Shaping a minibinder against a Roseateles acetyltransferase

We began with an 80-residue minibinder that laid two helices against its target, a GNAT acetyltransferase domain-containing protein from an unclassified Roseateles. All structures and binding effects here were inferred by computation, not measured.

The target sequence: MRGVEMVIPIAAAGQGPVWTVRRALPSDAEQIAAHACYREEDAARRAGYAEWVRPRIGSRRYIGFFAMHEGRVIGGAGVVLLDWGPTRANPAGQMGRVANVLTDAALRGRGIATDLVARAMAACEALGVREFNLGATPEGKGLYRSLGFVEYPAEMRRRVTAAP

The starting binder: MNPEAVLELSKSDLQVVKDSKGDKQGLAEFLVSLKKEMEEVKKKNKLTKKEMKMYKDIKKDYKKYLKENPEVGEKVKALQ

Along the binder's first helix, Ala5 and Leu9 covered a nonpolar target patch of Ala123, Ala126 and Leu127. Asp13 formed salt bridges with the target's Arg23 and Arg60, and Val16 met its Arg23 and Leu25. Binder Asp23, in the connecting loop, and Glu29, in the second helix, both paired with target Arg54. Further along that helix, Phe30 lay across the target's Arg23, Leu25 and Pro26. This was our first baseline, the design to beat.

1. The double replacement N2I+L27N gave a predicted gain. Near the binder's N-terminus, Ile2 only grazed target Ala126, as asparagine had, while second-helix Asn27 gave up most of leucine's contact with target Leu25. Binder Met1 settled against target Leu127, and binder Ser33 lost a hydrogen bond. These contacts did not readily explain the gain. Both replacements entered the baseline.

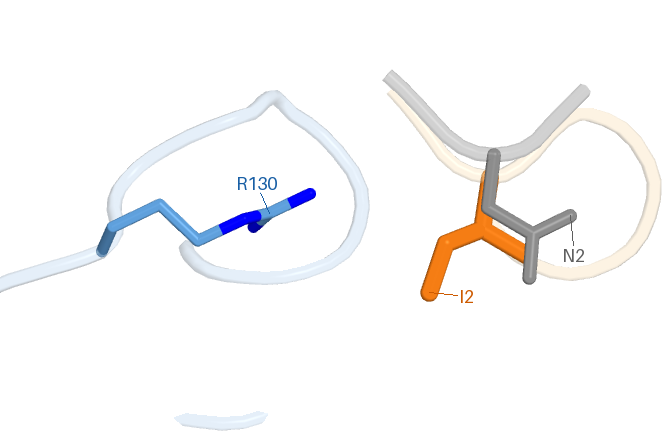
N2I is shown with target Arg130, the old side chain in gray, the new in orange and the target in blue. In every panel, a dashed line is a polar contact in that particular model; the text goes by what most predictions agree on, which may be fewer bonds.

2. With F30L, computed binding went down sharply. The binder's phenylalanine had spanned target Arg23, Leu25, Pro26 and Ile57, whereas leucine merely skimmed the area, and the salt bridge from Glu29 to target Arg54 disappeared. The site probably needed the reach and broad face of the ring, so Phe30 stayed.

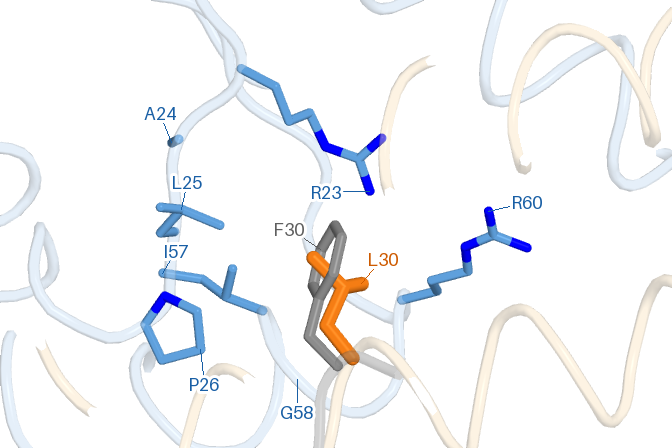
F30L is shown among target Arg23, Leu25, Pro26, Ile57 and Arg60.

3. A5R+D13M was predicted to destabilize the complex greatly. In the first helix, Ala5 had rested on target Ala126, and Asp13 had paired with target Arg23 and Arg60. The variant could not be placed reliably. Removing an acid from between arginines was a plausible cause, though the added arginine may also have mattered. Neither replacement was kept.

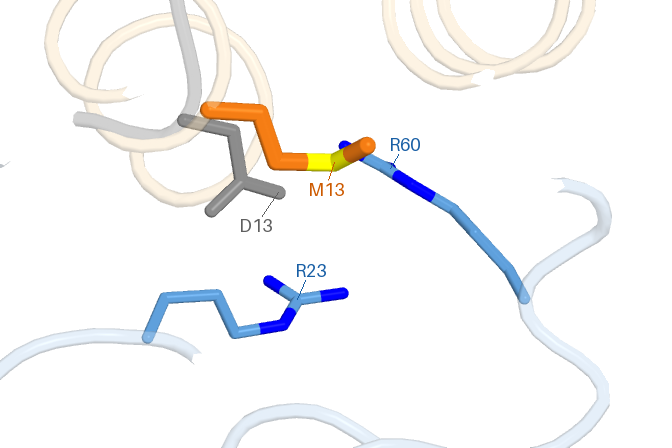
D13M is overlaid on the earlier pose, beside target Arg23 and Arg60.

4. V6L+E37R brought a large predicted loss. Leu6 made less contact with target Ala126 than valine had. In the second helix, Glu37 had leaned on target Arg60 and Leu127, but arginine put its own positive charge close to Arg60. Repulsion may have contributed, and the binder shifted on the target. The baseline stood.

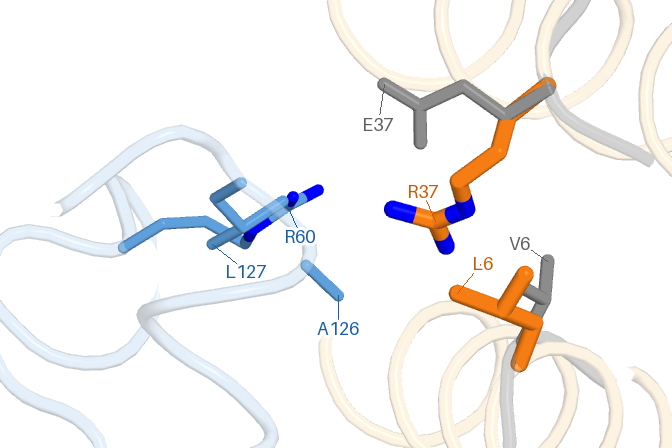
V6L+E37R is shown with target Arg60, Ala126 and Leu127, the old binder overlaid on the new pose.

5. The loop replacement D23S was predicted to weaken binding. Aspartate had touched target Ser27 and formed a salt bridge with target Arg54. Neutral serine hardly reached Ser27, and binder Glu29 lost its bridge to Arg54 as well. The missing charge pairing was the likely cost, and Asp23 remained.

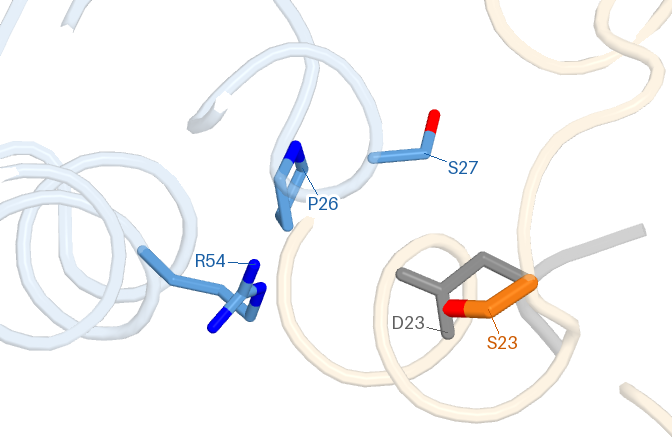
D23S appears beside target Pro26, Ser27 and Arg54.

6. At this step, I2W+S12M sent computed binding far down. Both side chains actually gained contact: Trp2 met target Glu125, and Met12 reached target Phe65 from a first-helix position that had lacked a steady partner. Binder Met1 came off target Leu127, which hardly explained so large a drop. The pair was set aside.

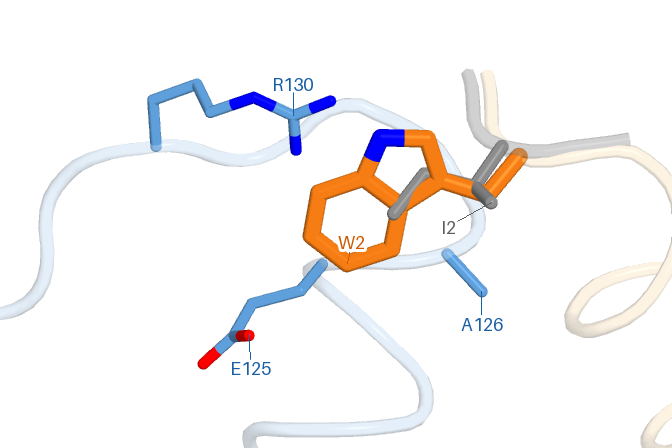
I2W appears with target Glu125, Ala126 and Arg130.

7. V6F was predicted to weaken binding substantially. Valine had sat against target Ala126; the ring lay on target Leu127 instead, and binder Glu29 lost its salt bridge to target Arg54. Together with the earlier leucine variant, this suggested that larger side chains fitted poorly here. Val6 was retained.

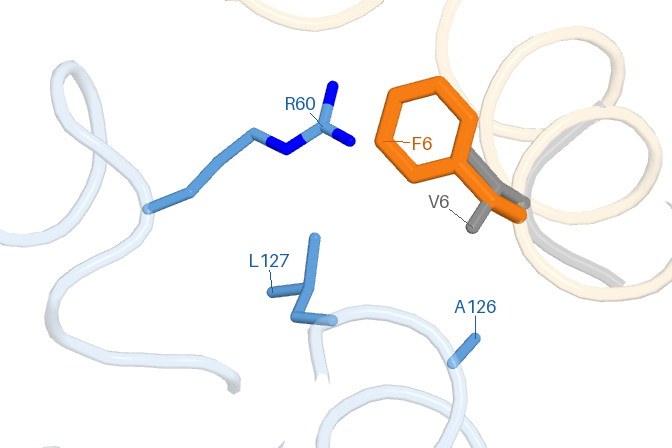
V6F is shown with target Arg60, Ala126 and Leu127.

8. One helical turn along, L9F was predicted to strengthen binding. Leucine had contacted target Ala123 and Leu127, while phenylalanine reached the target's Phe65, Ala122 and Ala123. Binder Ile2 also closed in on target Ala126 as Ala5 left it. The ring presumably filled this nonpolar surface better, helped by an aromatic neighbor. Phe9 joined the baseline.

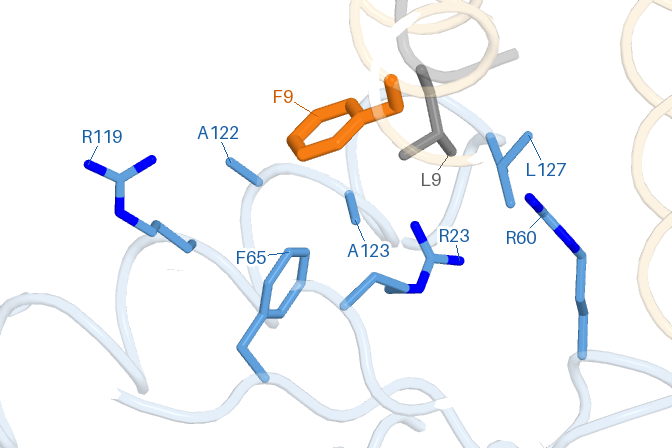
L9F is shown among target Phe65, Arg119, Ala122, Ala123 and Leu127.

9. For L34V, the result was a large predicted loss. From the second helix, leucine had pressed against target Arg60, which the shorter valine scarcely reached. Binder Phe9 also lost target Phe65. Reduced reach and valine's poorer fit in helices could both have contributed. Leu34 stayed.

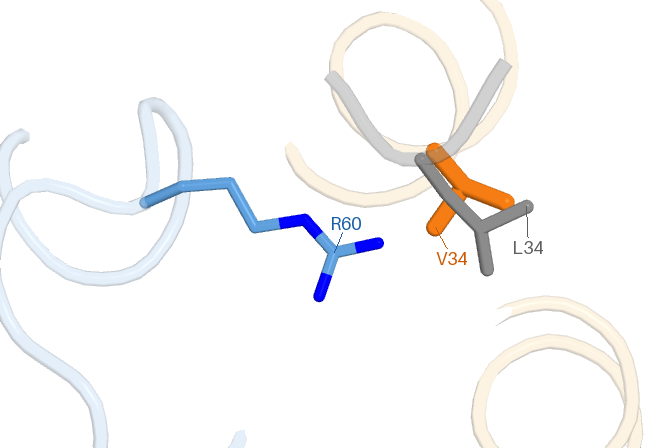
L34V appears next to target Arg60.

10. Computed binding went up with V16T+S33N. In the first helix, Thr16 kept valine's contact with target Leu25 but not with Arg22. In the second, Asn33 did what serine had, hydrogen bonding to the backbone of target Gly58 and lying against Ser59 and Arg60. Binder Phe9 gained contact with target Arg119. Neither replacement could be credited alone, and both were carried forward.

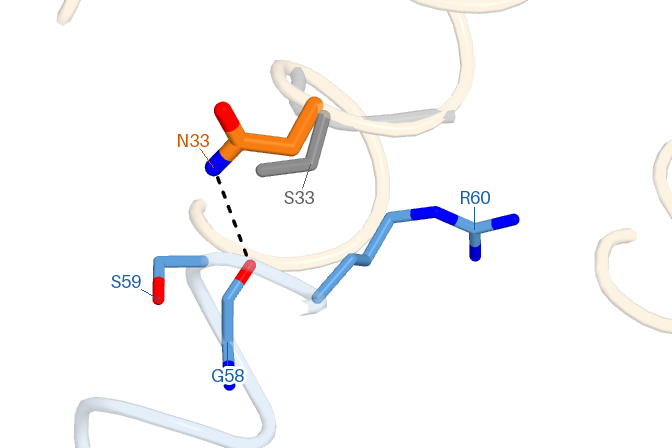
S33N is shown with target Gly58, Ser59 and Arg60.

11. T16I+F30Y was predicted to destabilize the complex severely. Thr16 had touched target Leu25, and Phe30 had nestled among the target's Arg23, Leu25, Pro26, Ile57 and Arg60. No dependable placement emerged for the variant. Perhaps the site could not accommodate tyrosine's hydroxyl, although isoleucine's part was unresolved. Both were dropped.

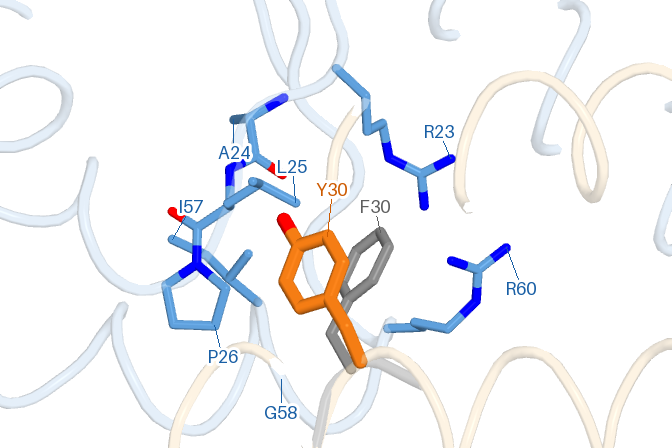
F30Y is overlaid on the earlier pose, among target Arg23, Leu25, Pro26, Ile57 and Arg60.

12. G26E, early in the second helix, produced a predicted loss. Glycine had only brushed target Pro26; glutamate lay against it and added a salt bridge to target Arg54, while binder Glu29 lost contact with target Gly58. The new contacts looked favorable, but a side chain here may have disturbed how the helix sat. Gly26 remained.

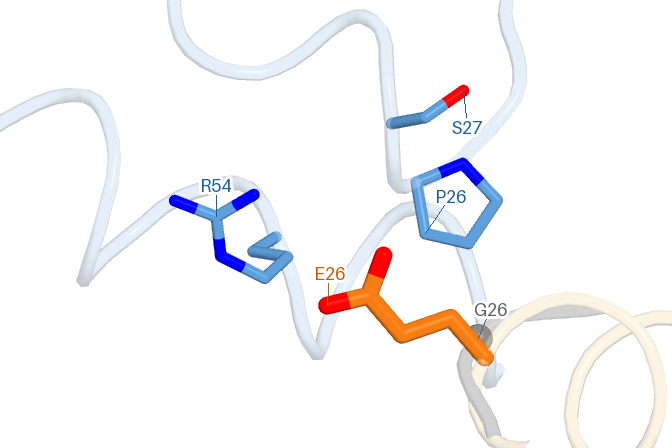
G26E appears beside target Pro26, Ser27 and Arg54.

13. I2N+N33G left computed binding about level. Asn2 kept the backbone hydrogen bond to target Ala126 without isoleucine's packing, and Gly33 lost the hydrogen bond to target Gly58. New contacts may have compensated, including those from binder Ala5 and Phe9 to target Ala126. The baseline was unchanged.

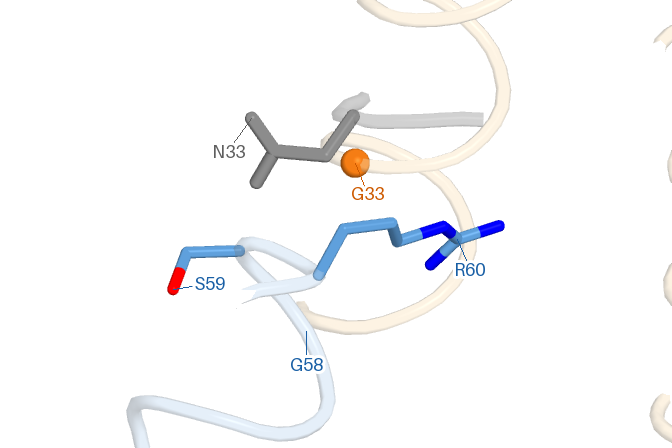
N33G is shown with target Gly58, Ser59 and Arg60.

14. With G26F+E37I came a large predicted loss. Phe26 reached target Pro26 and Arg54, and binder Glu29 again left target Gly58. Ile37 still touched target Arg60 and Leu127 but lacked the salt bridge that glutamate had by then formed with Arg60. Binder Phe9 also lost target Phe65 and Arg119. Added bulk, lost charge or both could have been responsible, and neither replacement was adopted.

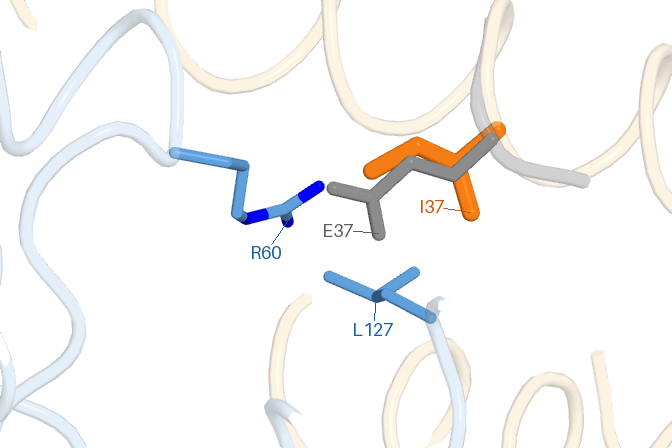
E37I appears with target Arg60 and Leu127.

15. I2K+V6M was predicted to weaken binding markedly. Ile2 had held target Ala126 through packing and a backbone hydrogen bond, whereas lysine found no lasting partner. Met6 kept valine's contact with target Leu127 but not Ala126. The binder's N-terminal end had apparently loosened, and the baseline held.

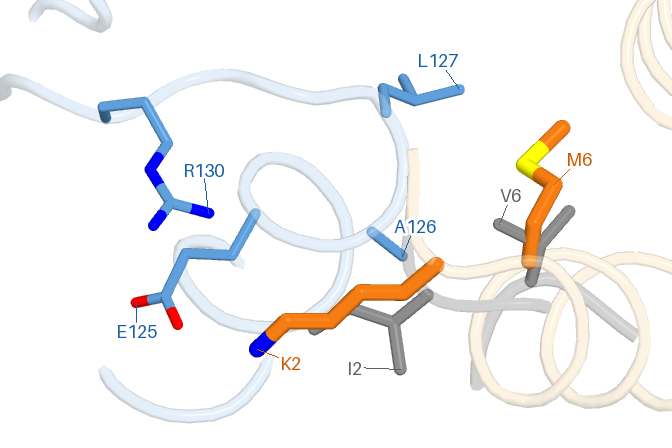
I2K+V6M is shown with target Glu125, Ala126, Leu127 and Arg130.

The best design was the baseline from step 10, carrying N2I+L9F+V16T+L27N+S33N. It showed a large predicted gain over the start, with a confidently modelled interface.

Its sequence: MIPEAVLEFSKSDLQTVKDSKGDKQGNAEFLVNLKKEMEEVKKKNKLTKKEMKMYKDIKKDYKKYLKENPEVGEKVKALQ

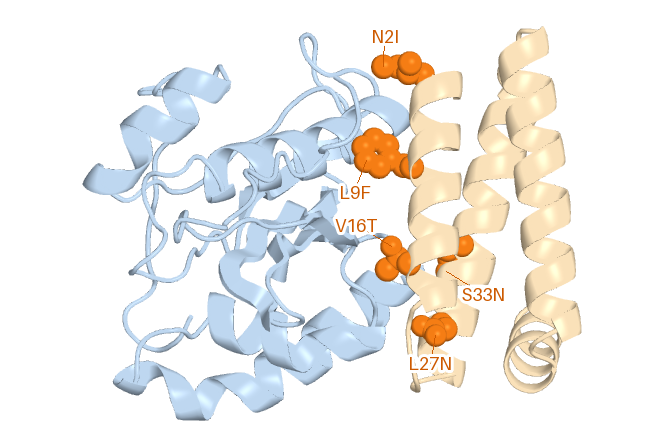
The final complex is shown with the target in pale blue, the binder in pale orange and side chains that differ from the start as orange spheres.

So what did this target want? The predictions favored phenylalanine at binder position 9, against target Phe65, Ala122 and Ala123, and at position 30, against target Leu25, Pro26 and Ile57. They favored acids facing the target's arginines: Asp13 for Arg23 and Arg60, Asp23 for Arg54, and Glu37 for Arg60, though only Asp23 was tested alone. Support came from a compact valine at 6, a leucine at 34 long enough to reach target Arg60, and an N-terminus lying against target Ala126 and Leu127.

The predictions argued against shrinking binder Phe30 or Leu34, enlarging Val6 or Gly26, and removing those acids. More tentatively, they disfavored tyrosine at 30 and positive charge beside target Arg60. Added contacts alone did not ensure a predicted gain, particularly when existing ones were lost elsewhere.